Student: The target is a haloacid dehalogenase-like hydrolase from Burkholderia, possibly just one domain: MKIKIPMPTSNEALTEMPSIRKLPLVVDLDGTLTTTDTLMESVIRAIKRKPGTLLRMPLWLAGGRASFKAKVAEHADFQADALPYRESLIAYLAHERESGRKIVLATAAHRSIAERVSRHLGLFDLVIST

The starting nanobody, numbered sequentially along its chain, is: QVQLQESGGGLVQAGGSLRLSCAASGSDLIFNNMGWYRQAPGKQRELVAHSSYGGITIYADSVKGRFTISRDNAKNTVYLQMNSLKPEDTAVYYCNARYTPPGEWAIDYWGQGTQVTVSS

Predicted complex (target, then binder):
């Protein structure tokens, strides 16, 4: 589990309840929140939908890593509810959120994947992706 | 503009039940994550129950087993079934909707609140 706690900036006003003064929890997606790589999950799903997709993937890679991630996400019909989430971590984050703590999802995954995960779980106050 | 309209509050005897409703209007994006908070006199506002679009629910420890949050996504409405009510549950109950824009901090929208009073 990767947890980063960013320091508040000098210009932030702390006018909220005492529980809001805790530093935010920063959580990574792949290998932390889920037990598997969401890009690999998306590749597998794209191939399962249309096996010929495997032959097109080298062309997508020639367009760059960001283009490849976007093409895979588009073709995978990604479903956030089917990911193998670490349930003990979900329970921990839910408990920390109940106490008023800010929770940040920070991931190298494509923004469409990250946003779908955030929407599905409803745990994150900030989502940073690529 | 976003509007949250609570209903269902009132006076009830201890051990009784109430069902709160919150109807949301405005942008559909903000209704994905909705919940209930409460604030008793002299206390800080606290989370009671939260429901994500994906059906993930969070309950405060003090209400687990007694309160149930549910939602009707077609009507953009969230419900709080409150059973086995105690005098300690007396508070103003607020509906909340949370929207997390890409790359930006979450924005909370609040209803006007509905009073729940539990008499002994």
């Amino acid at each position: 589990m990767k947890i980063k706690i960013p320091m508040p900036t000098s210009n932030e006003a702390l006018t909220e309840m005492p529980s809001i003064r805790k530093l935010p929890l920063v959580v990574d997606l792949d290998g932390t929140l889920t037990t598997t790589d969401t890009l690999m999950e998306s590749v597998i799903r794209a191939i399962k939908r249309k096996p010929g997709t495997l032959l097109r993937m080298p062309l997508w890679l020639a367009g760059g890593r960001a283009s490849f991630k976007a093409k895979v996400a588009e073709h995978a019909d990604f479903q956030a509810d089917a990911l193998p989430y670490r349930e003990s971590l979900i329970a921990y984050l839910a408990h920390e959120r109940e106490s008023g703590r800010k929770i940040v999802l920070a991931t190298a995954a494509h923004r469409s994947i990250a946003e779908r995960v955030s929407r599905h779980l409803g745990l994150f106050d900030l989502v940073i992706s690529t | 503009q976003v509007q949250l309209q609570e209903s269902g509050g009132g006076l009830v005897q201890a051990g009784g039940s109430l069902r709160l409703s919150c109807a949301a209007s405005g942008s559909d994006l903000i209704f994905n994550n909705m919940g209930w908070y409460r604030q008793a006199p002299g206390k800080q506002r606290e989370l009671v129950a939260h429901s994500s679009y994906g059906g993930i629910t969070i309950y405060a420890d003090s209400v687990k087993g007694r309160f149930t949050i549910s939602r009707d996504n077609a009507k953009n409405t969230v419900y709080l079934q409150m059973n086995s009510l105690k005098p300690e549950d007396t508070a103003v109950y607020y509906c909340n909707a949370r929207y997390t824009p890409p790359g930006e901090w979450a924005i909370d929208y609040w209803g006007q609140g509905t009073q729940v009073t539990v008499s002994s």

Where does it sit?

Tutor: Against the target's helical residues A94, R97, E98 and R111 to L121, and the following loop and strand through S129. All structures and outcomes here are computed, with no experimental confirmation. Each design mutates the best nanobody so far, the parent.

Student: I56 in CDR2 rests on target L121, and W105 in CDR3 on target K102, V104, D125 and L126. Is predicted binding lost with I56M and W105K?

Tutor: Yes, it declines, and no reliable pose emerges. Lysine may be a poor substitute for a broad ring beside target K102, but either mutation could be responsible.

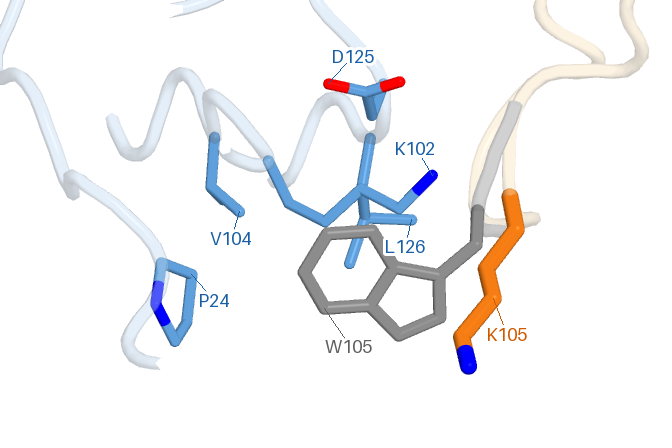
W105K near target K102, V104, D125 and L126, with the old side chain gray, the new one orange and target residues blue. Dashes in these pictures mark polar contacts in a single prediction; the text goes by what most predictions agree on, which may be fewer bonds.

Student: P102 in CDR3 touches target E115. If built, would P102Y be expected to outbind the parent?

Tutor: Most likely, yes. Tyrosine keeps that contact and reaches target R111 and V127, probably because its ring spans helix and strand. This becomes the parent.

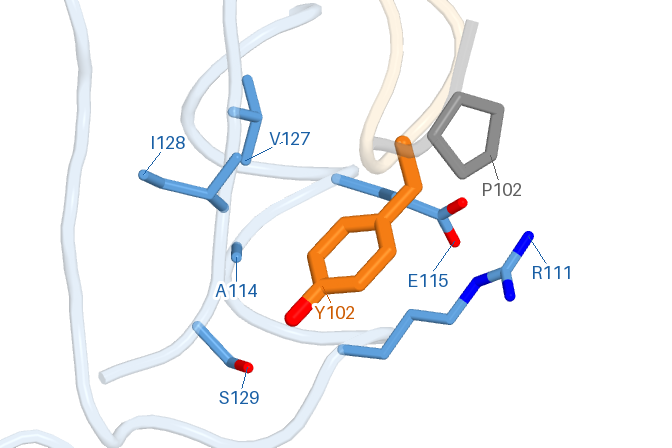
P102Y near target R111, E115 and V127.

Student: Y53 in CDR2 lies against target R119. Tell me whether Y53F with Y102N, replacing that new ring, leaves predicted binding better or worse.

Tutor: Worse. F53 still meets R119 and makes a backbone hydrogen bond with it. N102 touches target R111 and hydrogen-bonds to S129 but loses E115 and V127, the likelier cost.

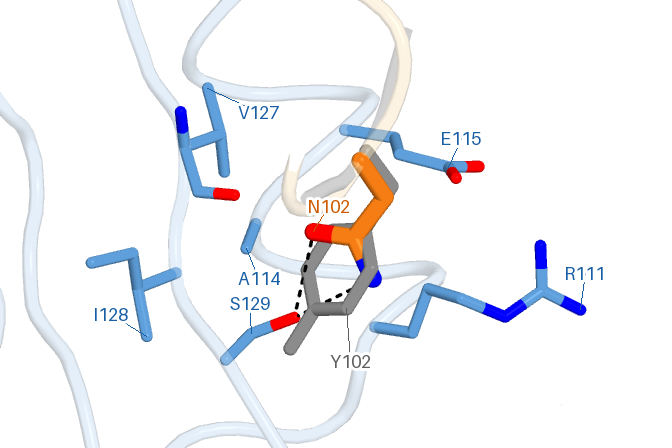
Y102N near target R111, E115, V127 and S129.

Student: E104 in CDR3 only grazes target D125 and L126. Does modelled binding drop with E104Y?

Tutor: No, it's preserved. Tyrosine is just as peripheral, which may explain the tie, although the binder's H50 picks up a hydrogen bond to target R97. The parent stays.

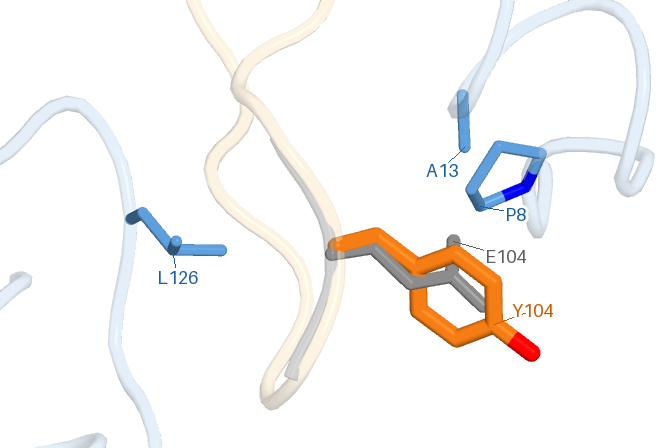
E104Y near target P8, A13 and L126, with the old binder laid onto the new pose.

Student: H50 in CDR2 contacts target R97 and hydrogen-bonds to the G122 backbone. Would H50L, with E104I at that peripheral position, be predicted to beat the parent?

Tutor: Most likely, yes, and both carry forward. Neither new side chain makes much contact, but in CDR1, I30 now meets target R119, N32 hydrogen-bonds to S118, and N33 to the G122 backbone. The loop may settle better, though neither mutation can be credited alone.

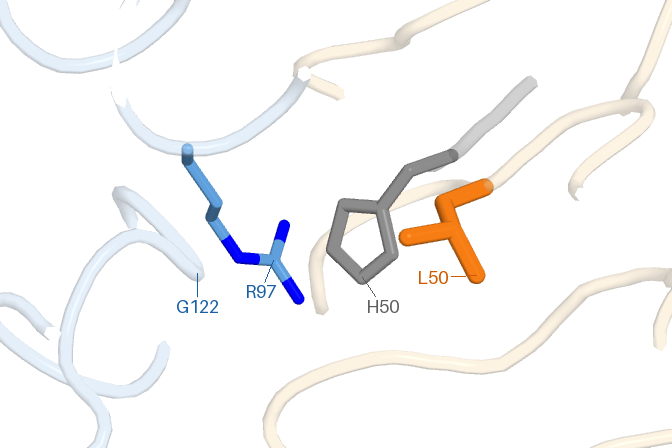
H50L near target R97 and G122.

Student: So N33 holds target G122, while G54 in CDR2 bonds backbone to backbone with target H120. Is predicted binding better or worse with N33Y and G54S?

Tutor: Far worse, without a credible pose. Both positions lie close to the target's backbone, so added bulk at either may not fit.

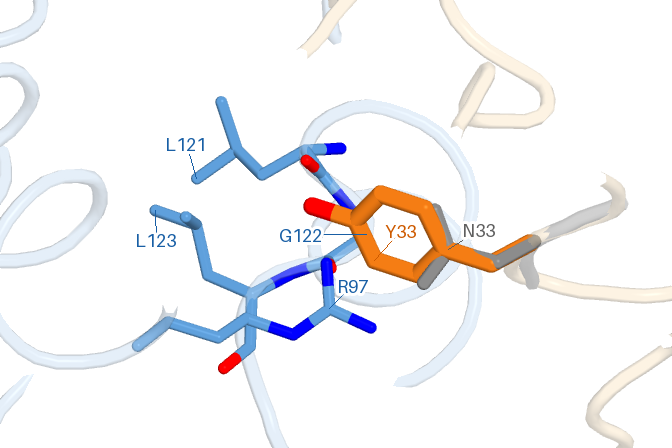
N33Y near target R97, L121, G122 and L123, with the variant laid onto the earlier pose.

Student: N32 contacts target S118 and R119. T100 in CDR3 hydrogen-bonds to the target's F124 backbone and touches D125 and L126. Do N32S and T100I weaken predicted binding?

Tutor: No, it holds, and the parent stays. S32 makes only glancing contact, I100 lies against target F124, L126 and V127, and the binder's N33 bonds to target R97. These gains may offset the lost hydrogen bonds.

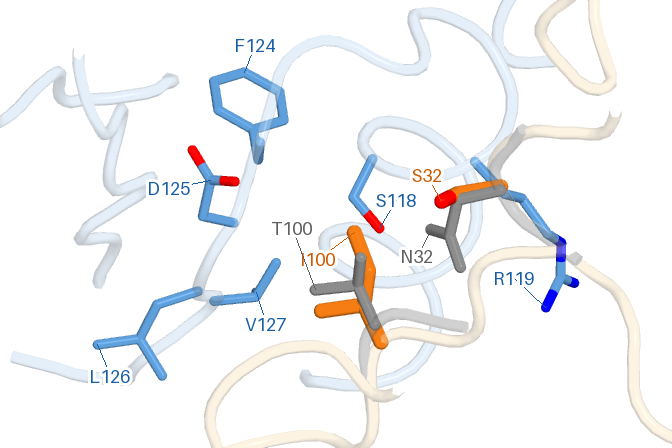
T100I and N32S near target S118, R119, F124, L126 and V127.

Student: S52 in CDR2 bonds to the target's H120 backbone and touches L121; Y102 covers target R111, E115 and V127. Would S52R with Y102D be expected to outbind the parent?

Tutor: Probably not; it falls far short, with no dependable pose. Arginine may crowd the snug serine site, and aspartate lacks the ring, but their effects aren't separated.

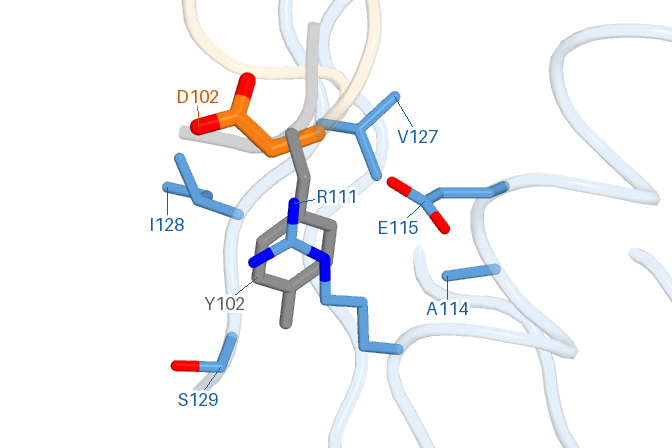
Y102D near target R111, E115 and V127, with the variant laid onto the earlier pose.

Student: Tell me how Y102R alone, at that same patch, changes predicted binding.

Tutor: For the worse. Arginine touches target R111, placing like charges together, and loses E115 and V127. Repulsion and reduced packing probably both contribute.

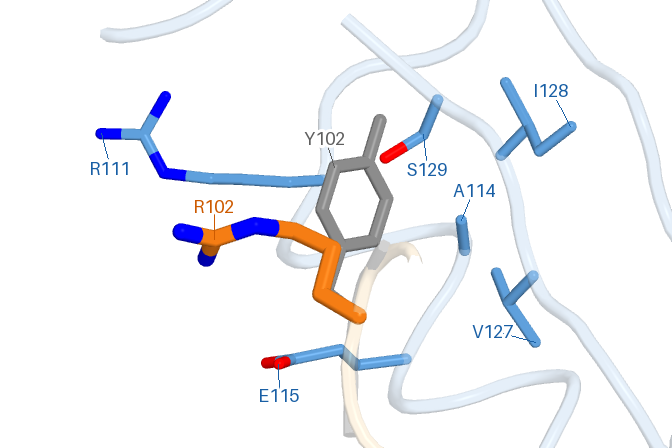
Y102R near target R111, E115 and V127.

Student: In CDR2, L50 skims target R97 and Y59 skims target E98. Is modelled binding lost with L50F and Y59F?

Tutor: No, it's about equal. F50 sits more fully against R97, to no evident benefit, and F59 remains marginal. Neither is kept.

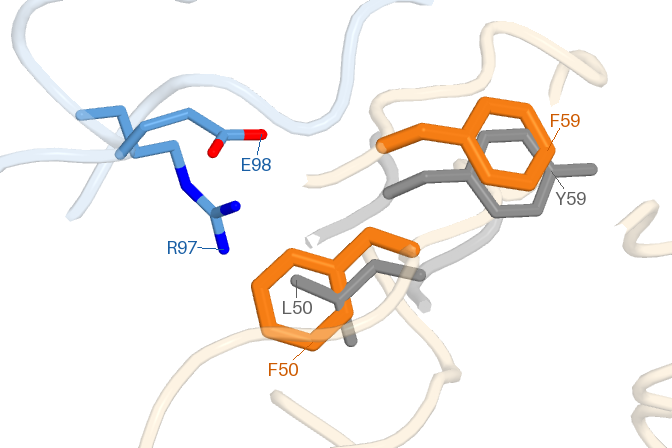
L50F and Y59F near target R97 and E98.

Student: N32 bonds to target S118 and leans on R119, while L50 hardly reaches R97. Would N32D with L50H be predicted to beat the parent?

Tutor: Probably not; they'd be even, so the parent stays. D32 keeps asparagine's contacts, H50 hydrogen-bonds to R97, and the binder's G54 gains a backbone bond with R119. This suggests leucine isn't essential at 50.

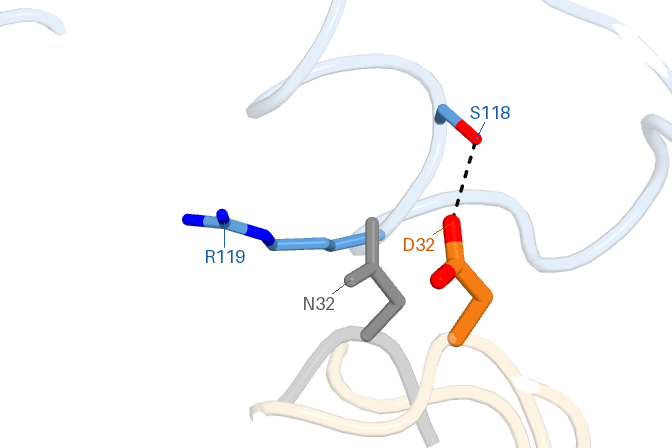
N32D near target S118 and R119.

Student: I58 in CDR2 now rests on target E98. Does I58V leave predicted binding better or worse?

Tutor: Neither. Valine keeps the contact, so the extra carbon seems to matter little. The parent is unchanged.

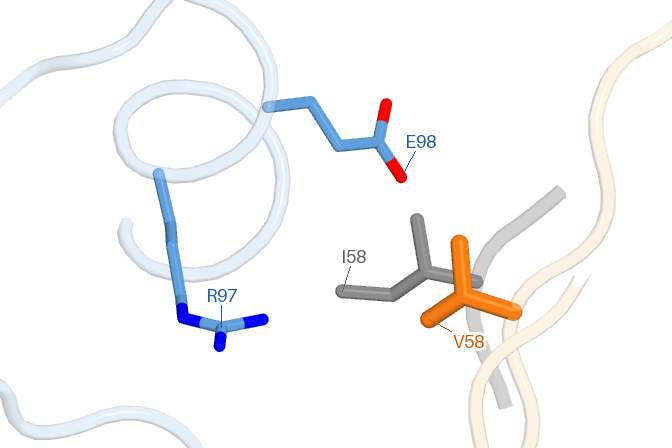
I58V near target R97 and E98.

Student: N33 and T100 bond to the target backbone at G122 and F124, respectively. Is predicted binding lost with N33S and T100V?

Tutor: No, it's gained, and this becomes the parent. S33 hydrogen-bonds to target R97, and V100 meets target L126. The binder's L50 and R98 now press on R97 too, while I58 leaves target E98. A closer fit around R97 and a nonpolar partner for L126 could each help.

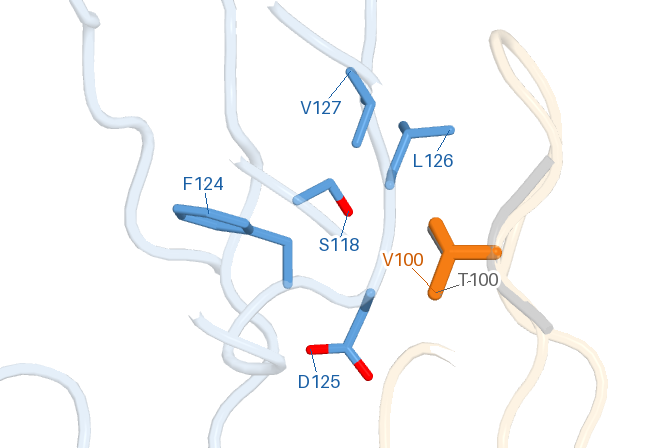
T100V near target F124, D125, L126 and V127.

Student: Y102 spans its patch, and neighboring G103 bonds backbone to backbone with target V127. Would Y102D with G103W be expected to outbind the parent?

Tutor: Probably not; it falls short. W103 keeps that bond and touches target I128, and both new residues hydrogen-bond to target S129. That apparently cannot replace tyrosine's packing, though tryptophan may carry its own cost.

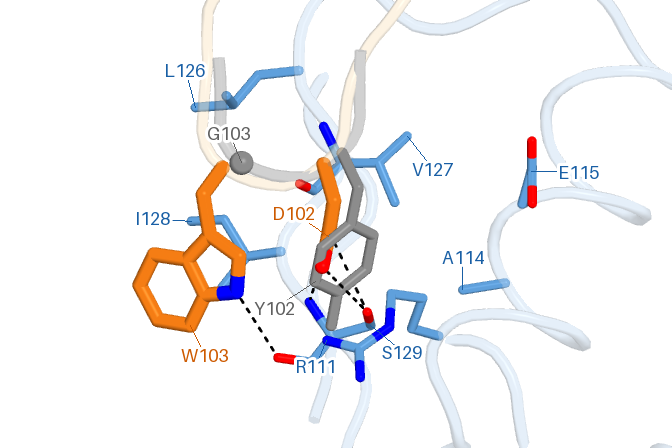
Y102D and G103W near target R111, E115, V127, I128 and S129.

Student: R98 in CDR3 forms a salt bridge with target D125 but lies against the like-charged R97. Is predicted binding better or worse with R98F?

Tutor: Far worse, with no trustworthy pose. Phenylalanine cannot pair with D125, and that bridge probably outweighs any repulsion from R97.

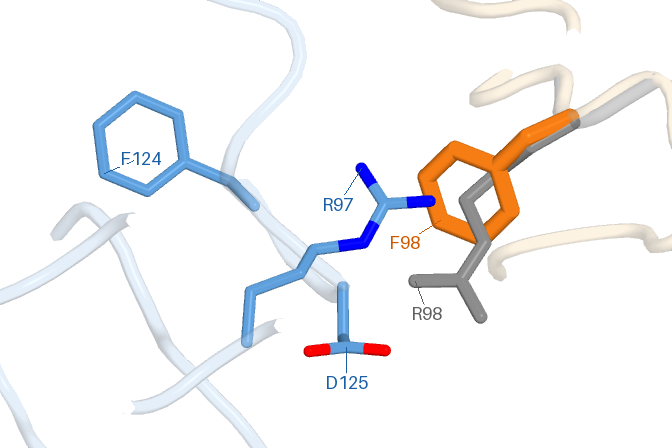
R98F near target R97, F124 and D125, with the variant laid onto the earlier pose.

Student: Which design is best overall?

Tutor: The one carrying N33S, H50L, T100V, P102Y and E104I: QVQLQESGGGLVQAGGSLRLSCAASGSDLIFNSMGWYRQAPGKQRELVALSSYGGITIYADSVKGRFTISRDNAKNTVYLQMNSLKPEDTAVYYCNARYVPYGIWAIDYWGQGTQVTVSS

Its predicted binding is far better than the start's, and its modelled interface is moderately confident.

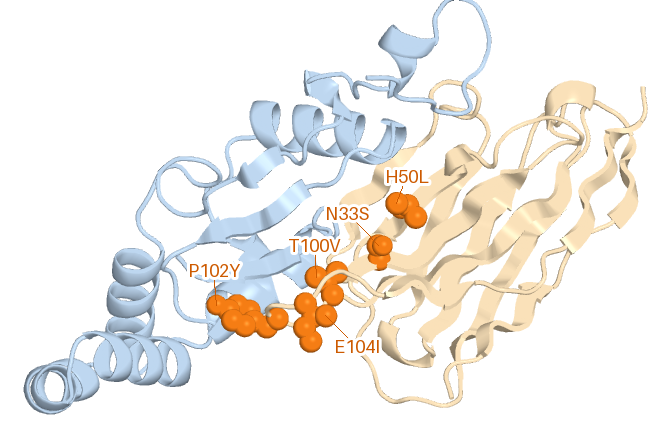
The final complex, with the target pale blue, the binder pale orange and side chains differing from the start as orange spheres.

Student: What does this target want from a binder?

Tutor: The predictions most clearly favor arginine at binder position 98, facing target D125, and tyrosine at 102, across target R111, E115 and V127. The binder's G103 and A106 make backbone bonds along the target strand.

Evidence from paired mutations also favors tryptophan at 105, small residues at 33, 52 and 54, and valine at 100 against target L126. Binder positions 32, 50, 58, 59 and 104 appear more tolerant.

The predictions argue against removing the salt bridge, putting charged or small polar residues at 102, and adding bulk beside the target backbone from H120 to G122. Extra hydrogen bonds alone do not guarantee better predicted binding.